# Mutations in a minibinder against the biofilm growth-associated repressor

The target was the biofilm growth-associated repressor.

Target sequence: MTLQAVNLEGNASQKSESSLDTDQTSIFLKAIAHEGRLSILCRLAEGEASVSDLEALLNARQAAVSQQLARLRQEGLVNTRRQGKAIYYSLDKSSVRSNIEGLFRTFCVD

Starting binder sequence: SPHGKAVRFLGILLERPDLKSKKVFKDIYDLLERLIKTIKSPSVRRRARSLARIAKRKIKEAEAAEAAQ

Co-folded model of the target and the binder:
Amino acid sequence: MTLQAVNLEGNASQKSESSLDTDQTSIFLKAIAHEGRLSILCRLAEGEASVSDLEALLNARQAAVSQQLARLRQEGLVNTRRQGKAIYYSLDKSSVRSNIEGLFRTFCVD
Amino acid sequence: SPHGKAVRFLGILLERPDLKSKKVFKDIYDLLERLIKTIKSPSVRRRARSLARIAKRKIKEAEAAEAAQ
Repeated sequence: MTLQAVNLEGNASQKSESSLDTDQTSIFLKAIAHEGRLSILCRLAEGEASVSDLEALLNARQAAVSQQLARLRQEGLVNTRRQGKAIYYSLDKSSVRSNIEGLFRTFCVD
Repeated sequence: SPHGKAVRFLGILLERPDLKSKKVFKDIYDLLERLIKTIKSPSVRRRARSLARIAKRKIKEAEAAEAAQ
């Protein structure tokens, strides 16, 4: 009796377009309470960016930007992708976080 | 500006019918009070103050609902 091998798509992903997760929403709200993190998240809403791109945006030293990015990654709000020697950051797209992050993105992208 | 975008986002978040958590309403209120201190645009600041009053009302409504349990 091995019905688990049945479906590679679809059915498991239909569970919930769910209500807001209160803990994840609180984490996000606290993340944007810092000016640098708010600016980073608004920029990442437009697309991925390297640390160098974010330094230019914030007019800040790489170490300071990296510290804020490490905080955002620790909270699960951003992901990384390596391309050659560069590391690119993007908004996390998990279904729970996409609910709050997706909403925020609509206000960052004009 | 990021401030204007954040204020608009918080306004829509406060209006969501599935948001009922006192914790989240308090986080929204605290964030708005912080933003008010740094927003330079008078119209955005005025909007933030209006939303802060709404968030405070929702906190009180949530507290009343808890007390009625």

All structures and binding effects described here were predicted computationally, and none was measured.

## Phe9His and Arg34Glu

In the model, Phe9His with Arg34Glu appeared to leave the binder far worse at binding than the starting design, which remained the incumbent. Phe9, in the binder's first helix, had lain among target Phe28, Ile32, Ile100, Leu103, Phe104 and Phe107, whereas the more polar histidine met only target Thr106. In the second helix, Arg34 had hydrogen-bonded to the backbone of target Ala33, but glutamate found no lasting partner. Either loss could have contributed.

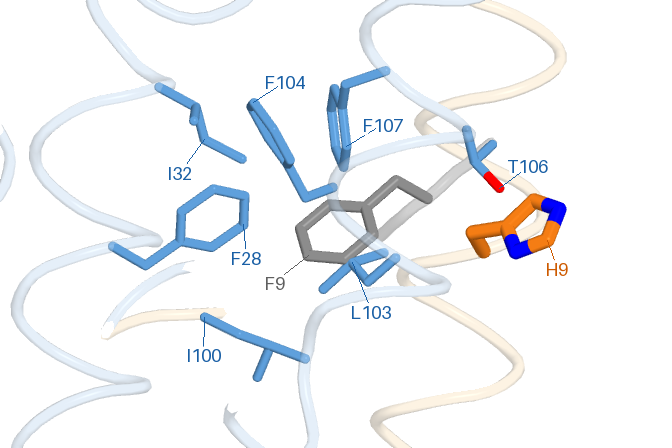
Phe9His, with the old side chain in gray, the new one in orange, and target residues including Phe28, Thr106 and Phe107 in blue. Each close-up shows one of several predicted models, with close polar atoms joined by dashes; a bond that most other predictions lack is treated as absent in the text.

## Phe9Lys

Once Phe9Lys was in the sequence, predicted affinity was lower, and the variant was dropped. The binder shifted, and the lysine lay against target Gly102, Leu103 and Thr106, leaving most of the phenylalanine's partners behind. Burying a charge is costly, so this hydrophobic cluster probably could not accommodate lysine as it had the aromatic ring.

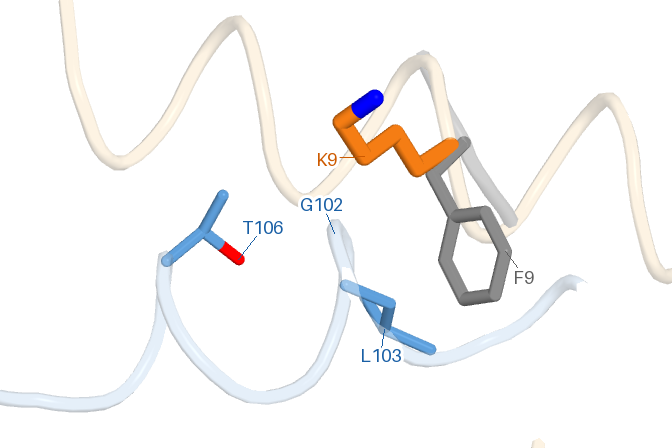
Phe9Lys beside target Gly102, Leu103 and Thr106, with the old binder superimposed on the new pose.

## Phe9Lys and Asp18Tyr

Phe9Lys was evaluated together with Asp18Tyr, and the prediction was strongly unfavorable. In the incumbent, the binder's loop residue Asp18 touched target Ser19 and hydrogen-bonded to the backbone of target Leu20. The variant could not be placed reliably, so its contacts were unknown. Since it fared worse than Phe9Lys alone, the bulky tyrosine may have disturbed a second point of attachment.

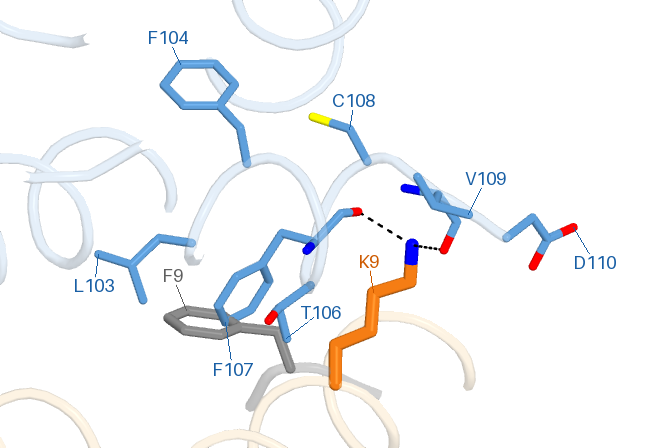
Phe9Lys with target residues including Leu103, Phe104 and Phe107.

## Ala6Lys and Asp18Glu

Ala6Lys with Asp18Glu was highly unfavorable for modelled binding. Lys6 kept the alanine's contact with target Leu38 and added a hydrogen bond to the backbone of target Ala33, but binder Pro2 and Lys5 lost target Leu38 and Cys108, respectively. Glu18 gave up the aspartate's loop contacts and only grazed target Asn99. Either longer side chain may have unseated its neighbors.

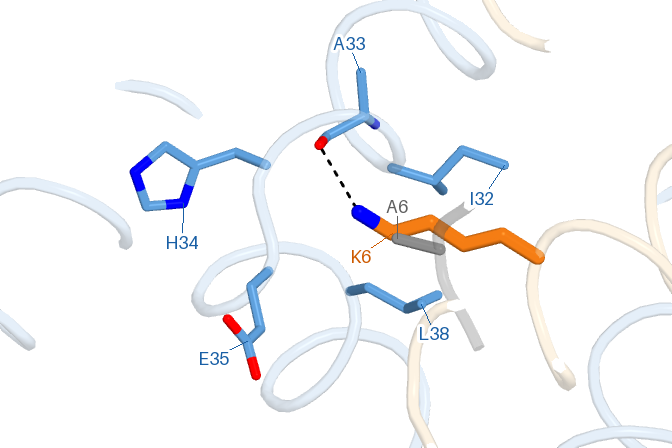
Ala6Lys with target residues including Ala33, Glu35 and Leu38.

## Arg16Lys and Arg34Glu

The model suggested that Arg16Lys with Arg34Glu made for a poorer binder. Arg16, in the binder's loop, had rested on target Leu20, while lysine, which lacks the flat guanidinium group, merely brushed target Leu103. Glu34 again lost the hold on target Ala33. Both variants carrying Arg34Glu fell behind, although neither isolated it.

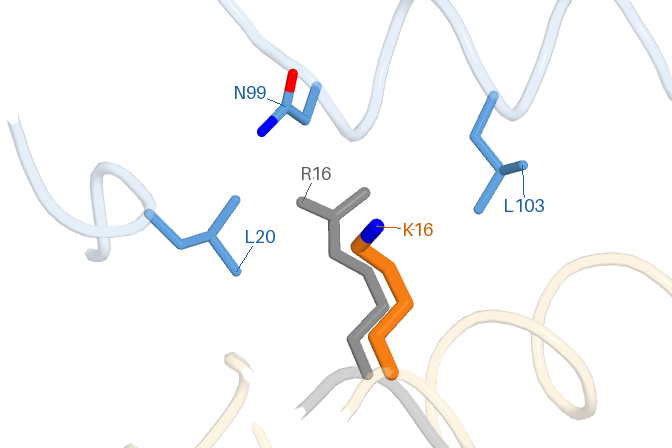
Arg16Lys with target Leu20, Asn99 and Leu103.

## Lys5Glu and Asp27Tyr

With Lys5Glu and Asp27Tyr in place, affinity was expected to be much lower. Binder Lys5 had lain along target Phe107 and Cys108, hydrogen-bonding to the latter's backbone, and binder Asp27 had hydrogen-bonded to target Ser26. No dependable arrangement emerged for the variant. A charge reversal on one helix and added bulk on the other were both plausible causes.

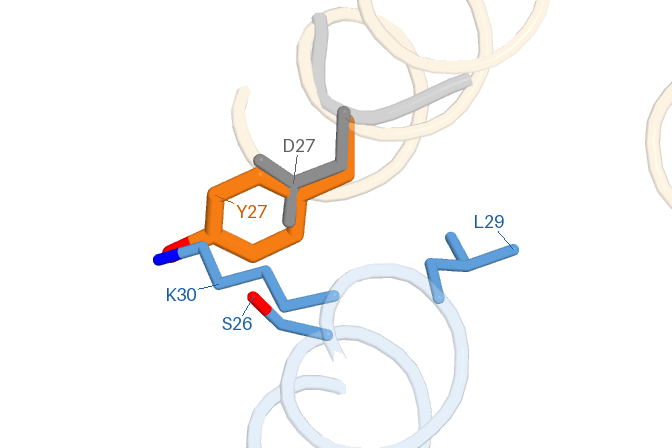
Asp27Tyr near target Ser26, Leu29 and Lys30, with the variant superimposed on the earlier design's pose.

## Ile28Leu and Leu31Met

Ile28Leu and Leu31Met were assessed jointly, and the computed verdict was strongly unfavorable. On the binder's second helix, Ile28 had met target Leu29, and Leu31 had covered target Ile32 and Ala33. Both replacements were hydrophobic, yet the model found no convincing binding position. Side-chain shape may therefore have mattered at one or both sites.

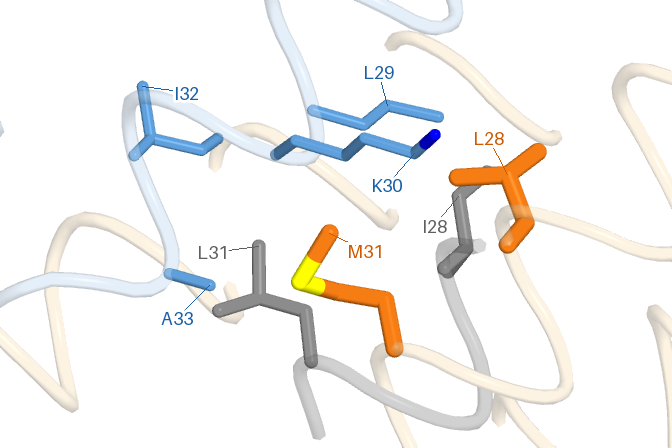
Leu31Met and Ile28Leu with target Leu29, Lys30, Ile32 and Ala33.

## Leu13Trp

Leu13Trp was predicted to be very unfavorable for binding. Leu13, in the binder's first helix, had contacted target Ile100, part of the cluster around binder Phe9. With tryptophan, the geometry of the complex became uncertain, perhaps because the indole ring was too large for the space that leucine had filled.

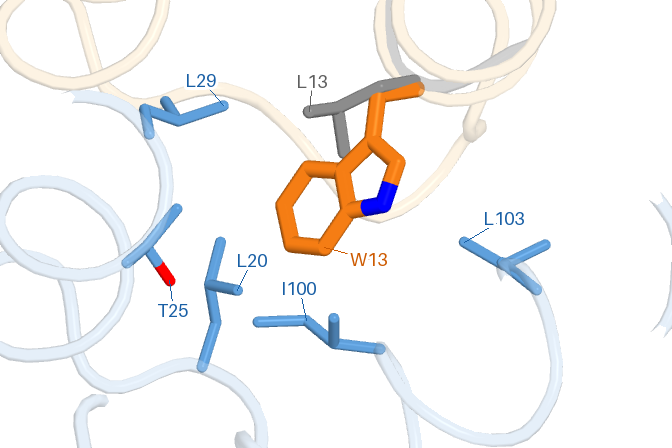
Leu13Trp with target residues including Leu29, Ile100 and Leu103.

## Pro2Phe

In the model, Pro2Phe appeared to weaken binding greatly. Proline, at the start of the binder's first helix, had touched target Leu38, and phenylalanine reached target Glu35 as well. Further along, however, binder Ala6 lost target Leu38, and binder Phe9 and Leu13 both lost target Ile100. The larger ring seemed to gain its contact at the expense of the helix's seating.

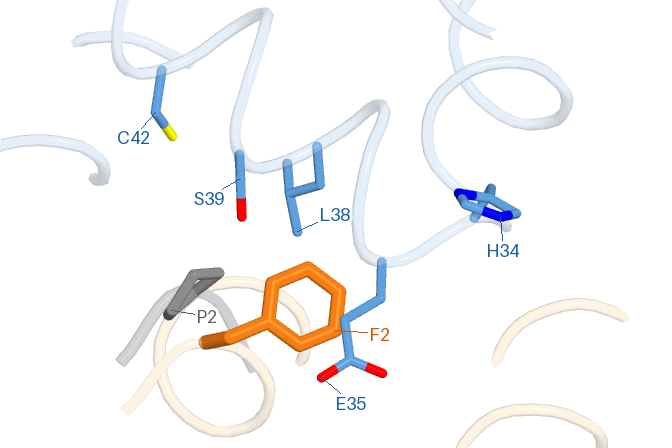
Pro2Phe with target residues including Glu35 and Leu38.

## Asp27Lys

Once Asp27Lys was introduced, computed affinity fell sharply. The lysine still touched target Ser26 but lacked the aspartate's hydrogen bond to it and its contact with target Leu29. Binder Arg34 also lost its bond to the backbone of target Ala33. Repulsion from nearby target Lys30 may have made a positive charge especially unsuitable here.

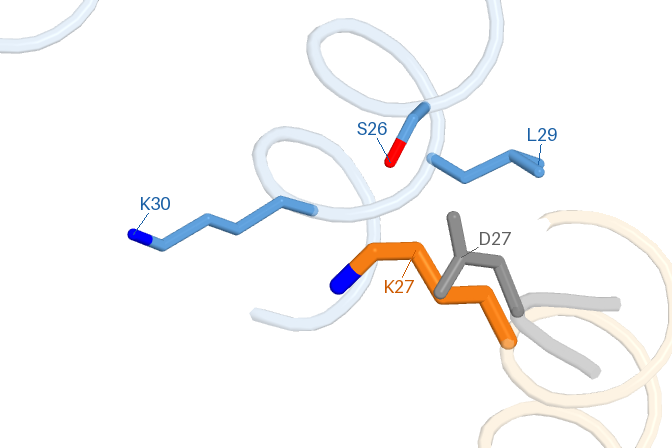
Asp27Lys with target Ser26, Leu29 and Lys30.

## Leu31Ala and Thr38Ile

Leu31Ala was evaluated with Thr38Ile, and the predicted effect was strongly unfavorable, leaving the starting design as incumbent. Where leucine had covered target Ile32 and Ala33, alanine only skimmed target Leu29 and Ala33. Binder Ile38 met target Glu35 more fully than threonine had, but contacts elsewhere were rearranged, and the salt bridge from binder Lys23 to target Asp23 disappeared. Lost hydrophobic bulk at position 31 was a plausible, though unisolated, cause.

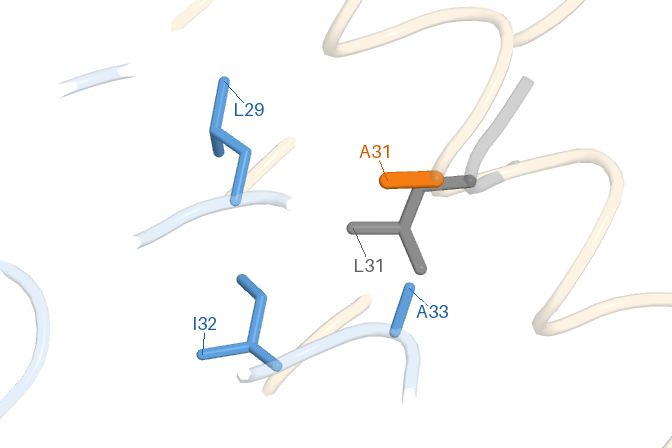
Leu31Ala with target Leu29, Ile32 and Ala33.

## Pro2Trp

Pro2Trp was markedly unfavorable for predicted binding. The tryptophan spread beyond proline's partner, target Leu38, onto target Ala33, His34 and Glu35, hydrogen-bonding to the last. Meanwhile, binder Lys5 released target Cys108, and binder Ala6 released target Leu38. As with phenylalanine, a large ring here apparently displaced the residues that followed it.

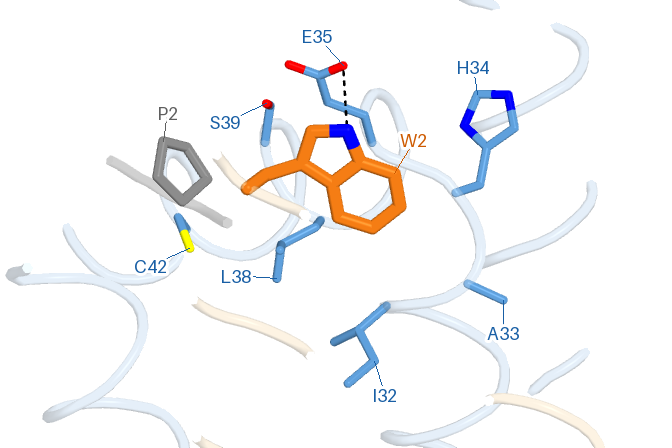
Pro2Trp with target residues including Ala33, His34, Glu35 and Leu38.

## Leu35Trp

In the model, Leu35Trp appeared to improve binding, and this variant became the incumbent. Leu35, in the binder's second helix, had made no consistent contact with the target. Tryptophan reached target Ile32 and Leu38 and hydrogen-bonded to the backbone of target Ala33, while binder His3 gained a contact with target Leu38. The indole, with its broad nonpolar face and donor nitrogen, probably filled vacant space without dislodging existing contacts.

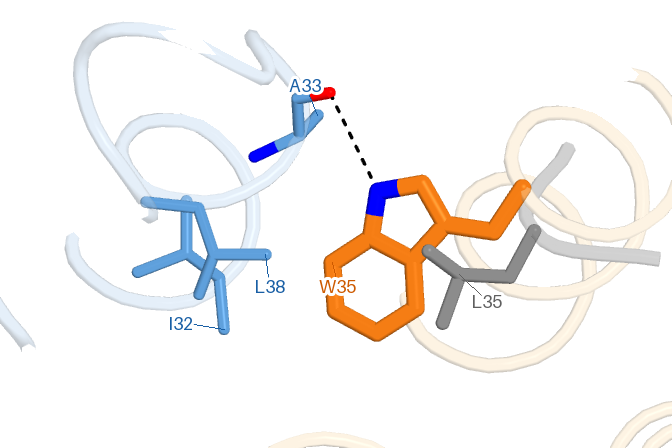
Leu35Trp with target Ile32, Ala33 and Leu38.

## Lys23Arg

With Lys23Arg added to the new incumbent, predicted affinity was essentially unchanged, and lysine was retained. Arginine preserved the salt bridge to target Asp23 and leaned on that residue instead of target Ser26. Either positive side chain seemed adequate at this point on the second helix.

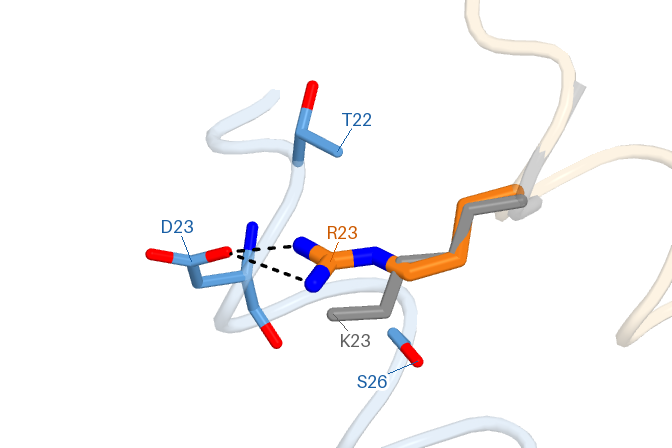
Lys23Arg with target Thr22, Asp23 and Ser26.

## Ser21Leu and Asp27Gly

Ser21Leu and Asp27Gly were assessed together, and the computed effect was about neutral, so neither was kept. In the binder's loop, leucine touched target Thr22 as serine had. Glycine gave up the hydrogen bond to target Ser26 and scarcely reached target Leu29, but binder Arg16 and Asp18 gained hydrogen bonds to the backbone of target Ser18 and Leu20, respectively. These gains may have offset the loss, or the aspartate's bond may have been dispensable.

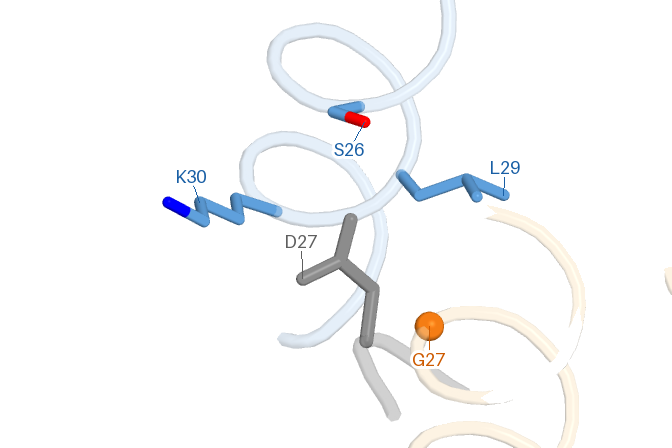
Asp27Gly with target Ser26, Leu29 and Lys30.

## Ile12Ser and Thr38Ile

Ile12Ser with Thr38Ile was favorable for predicted binding, and both joined Leu35Trp in the incumbent. In the first helix, serine kept isoleucine's contact with target Phe107, and binder Leu13 newly reached target Leu103. Binder Ile38 grazed target Glu35, where threonine had held no stable contact. Against this, binder Ile28 lost target Leu29, and binder Trp35 lost its hydrogen bond. The contacts did not clearly explain the improvement, and neither mutation could be credited alone.

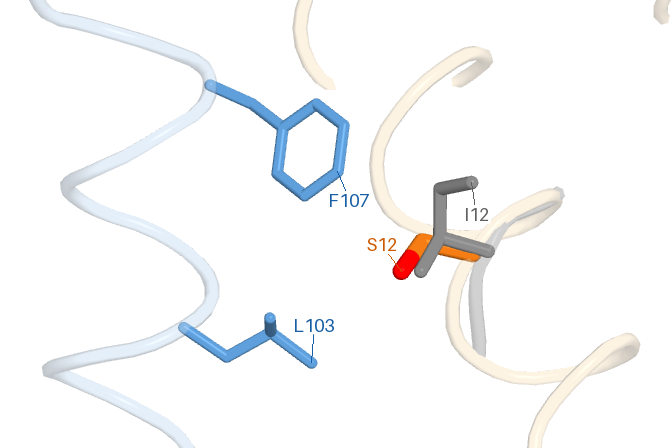
Ile12Ser with target Leu103 and Phe107.

## Lys26Glu

In the model, Lys26Glu appeared to leave binding no better or worse, and it was not adopted. Neither side chain at this second-helix position engaged the target consistently, which probably explained why reversing the charge mattered so little.

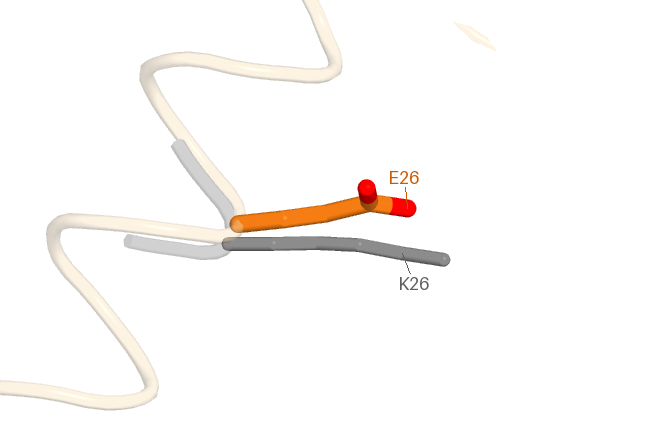
Lys26Glu, with no target residue near enough to be drawn.

## The final design and what the predictions favored

The best design overall carried Ile12Ser, Leu35Trp and Thr38Ile. It was predicted to bind better than the starting design, and its interface was modelled with confidence.

Final binder sequence: SPHGKAVRFLGSLLERPDLKSKKVFKDIYDLLERWIKIIKSPSVRRRARSLARIAKRKIKEAEAAEAAQ

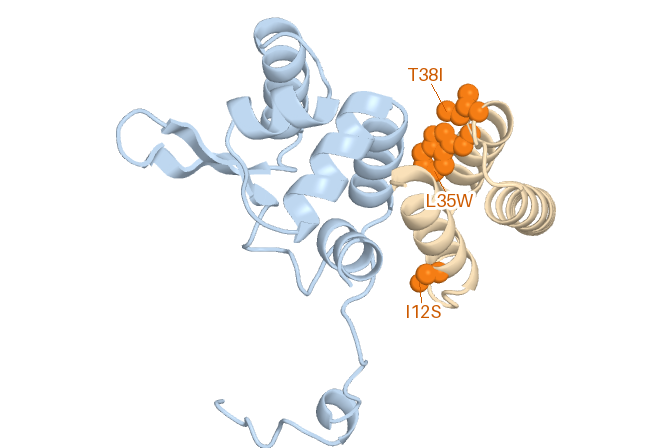
The final complex, with the target in pale blue, the binder in pale orange, and side chains that differ from the start as orange spheres.

The predictions favored a closely fitted hydrophobic interface shared between two binder helices. On the first, Phe9 sat among target Phe28, Ile100, Leu103, Phe104 and Phe107, supported by a medium-sized leucine at position 13, while compact Pro2 and Ala6 met target Leu38. On the second, Leu31 covered target Leu29, Ile32 and Ala33, and a large aromatic residue at position 35 reached target Ile32 and Leu38. That tryptophan was the only gain traced to a single mutation, as binder Ser12 and Ile38 were favored as a pair.

Around this core, the favored design kept binder Lys5, Arg16 and Arg34 hydrogen-bonded to the target's backbone, and a positive residue at position 23, where lysine or arginine served, opposite target Asp23. Binder position 27 suited aspartate and tolerated glycine alongside Ser21Leu.

The predictions argued against large rings at binder positions 2 and 13, lysine at 27, and lysine or probably histidine at 9. Changes at positions 5, 6, 16, 18, 28, 31 and 34 fared poorly too, but only in pairs, so their individual costs remained uncertain. Added bulk appeared to help where it reached unoccupied target surface, and to harm where it displaced contacts the binder already made.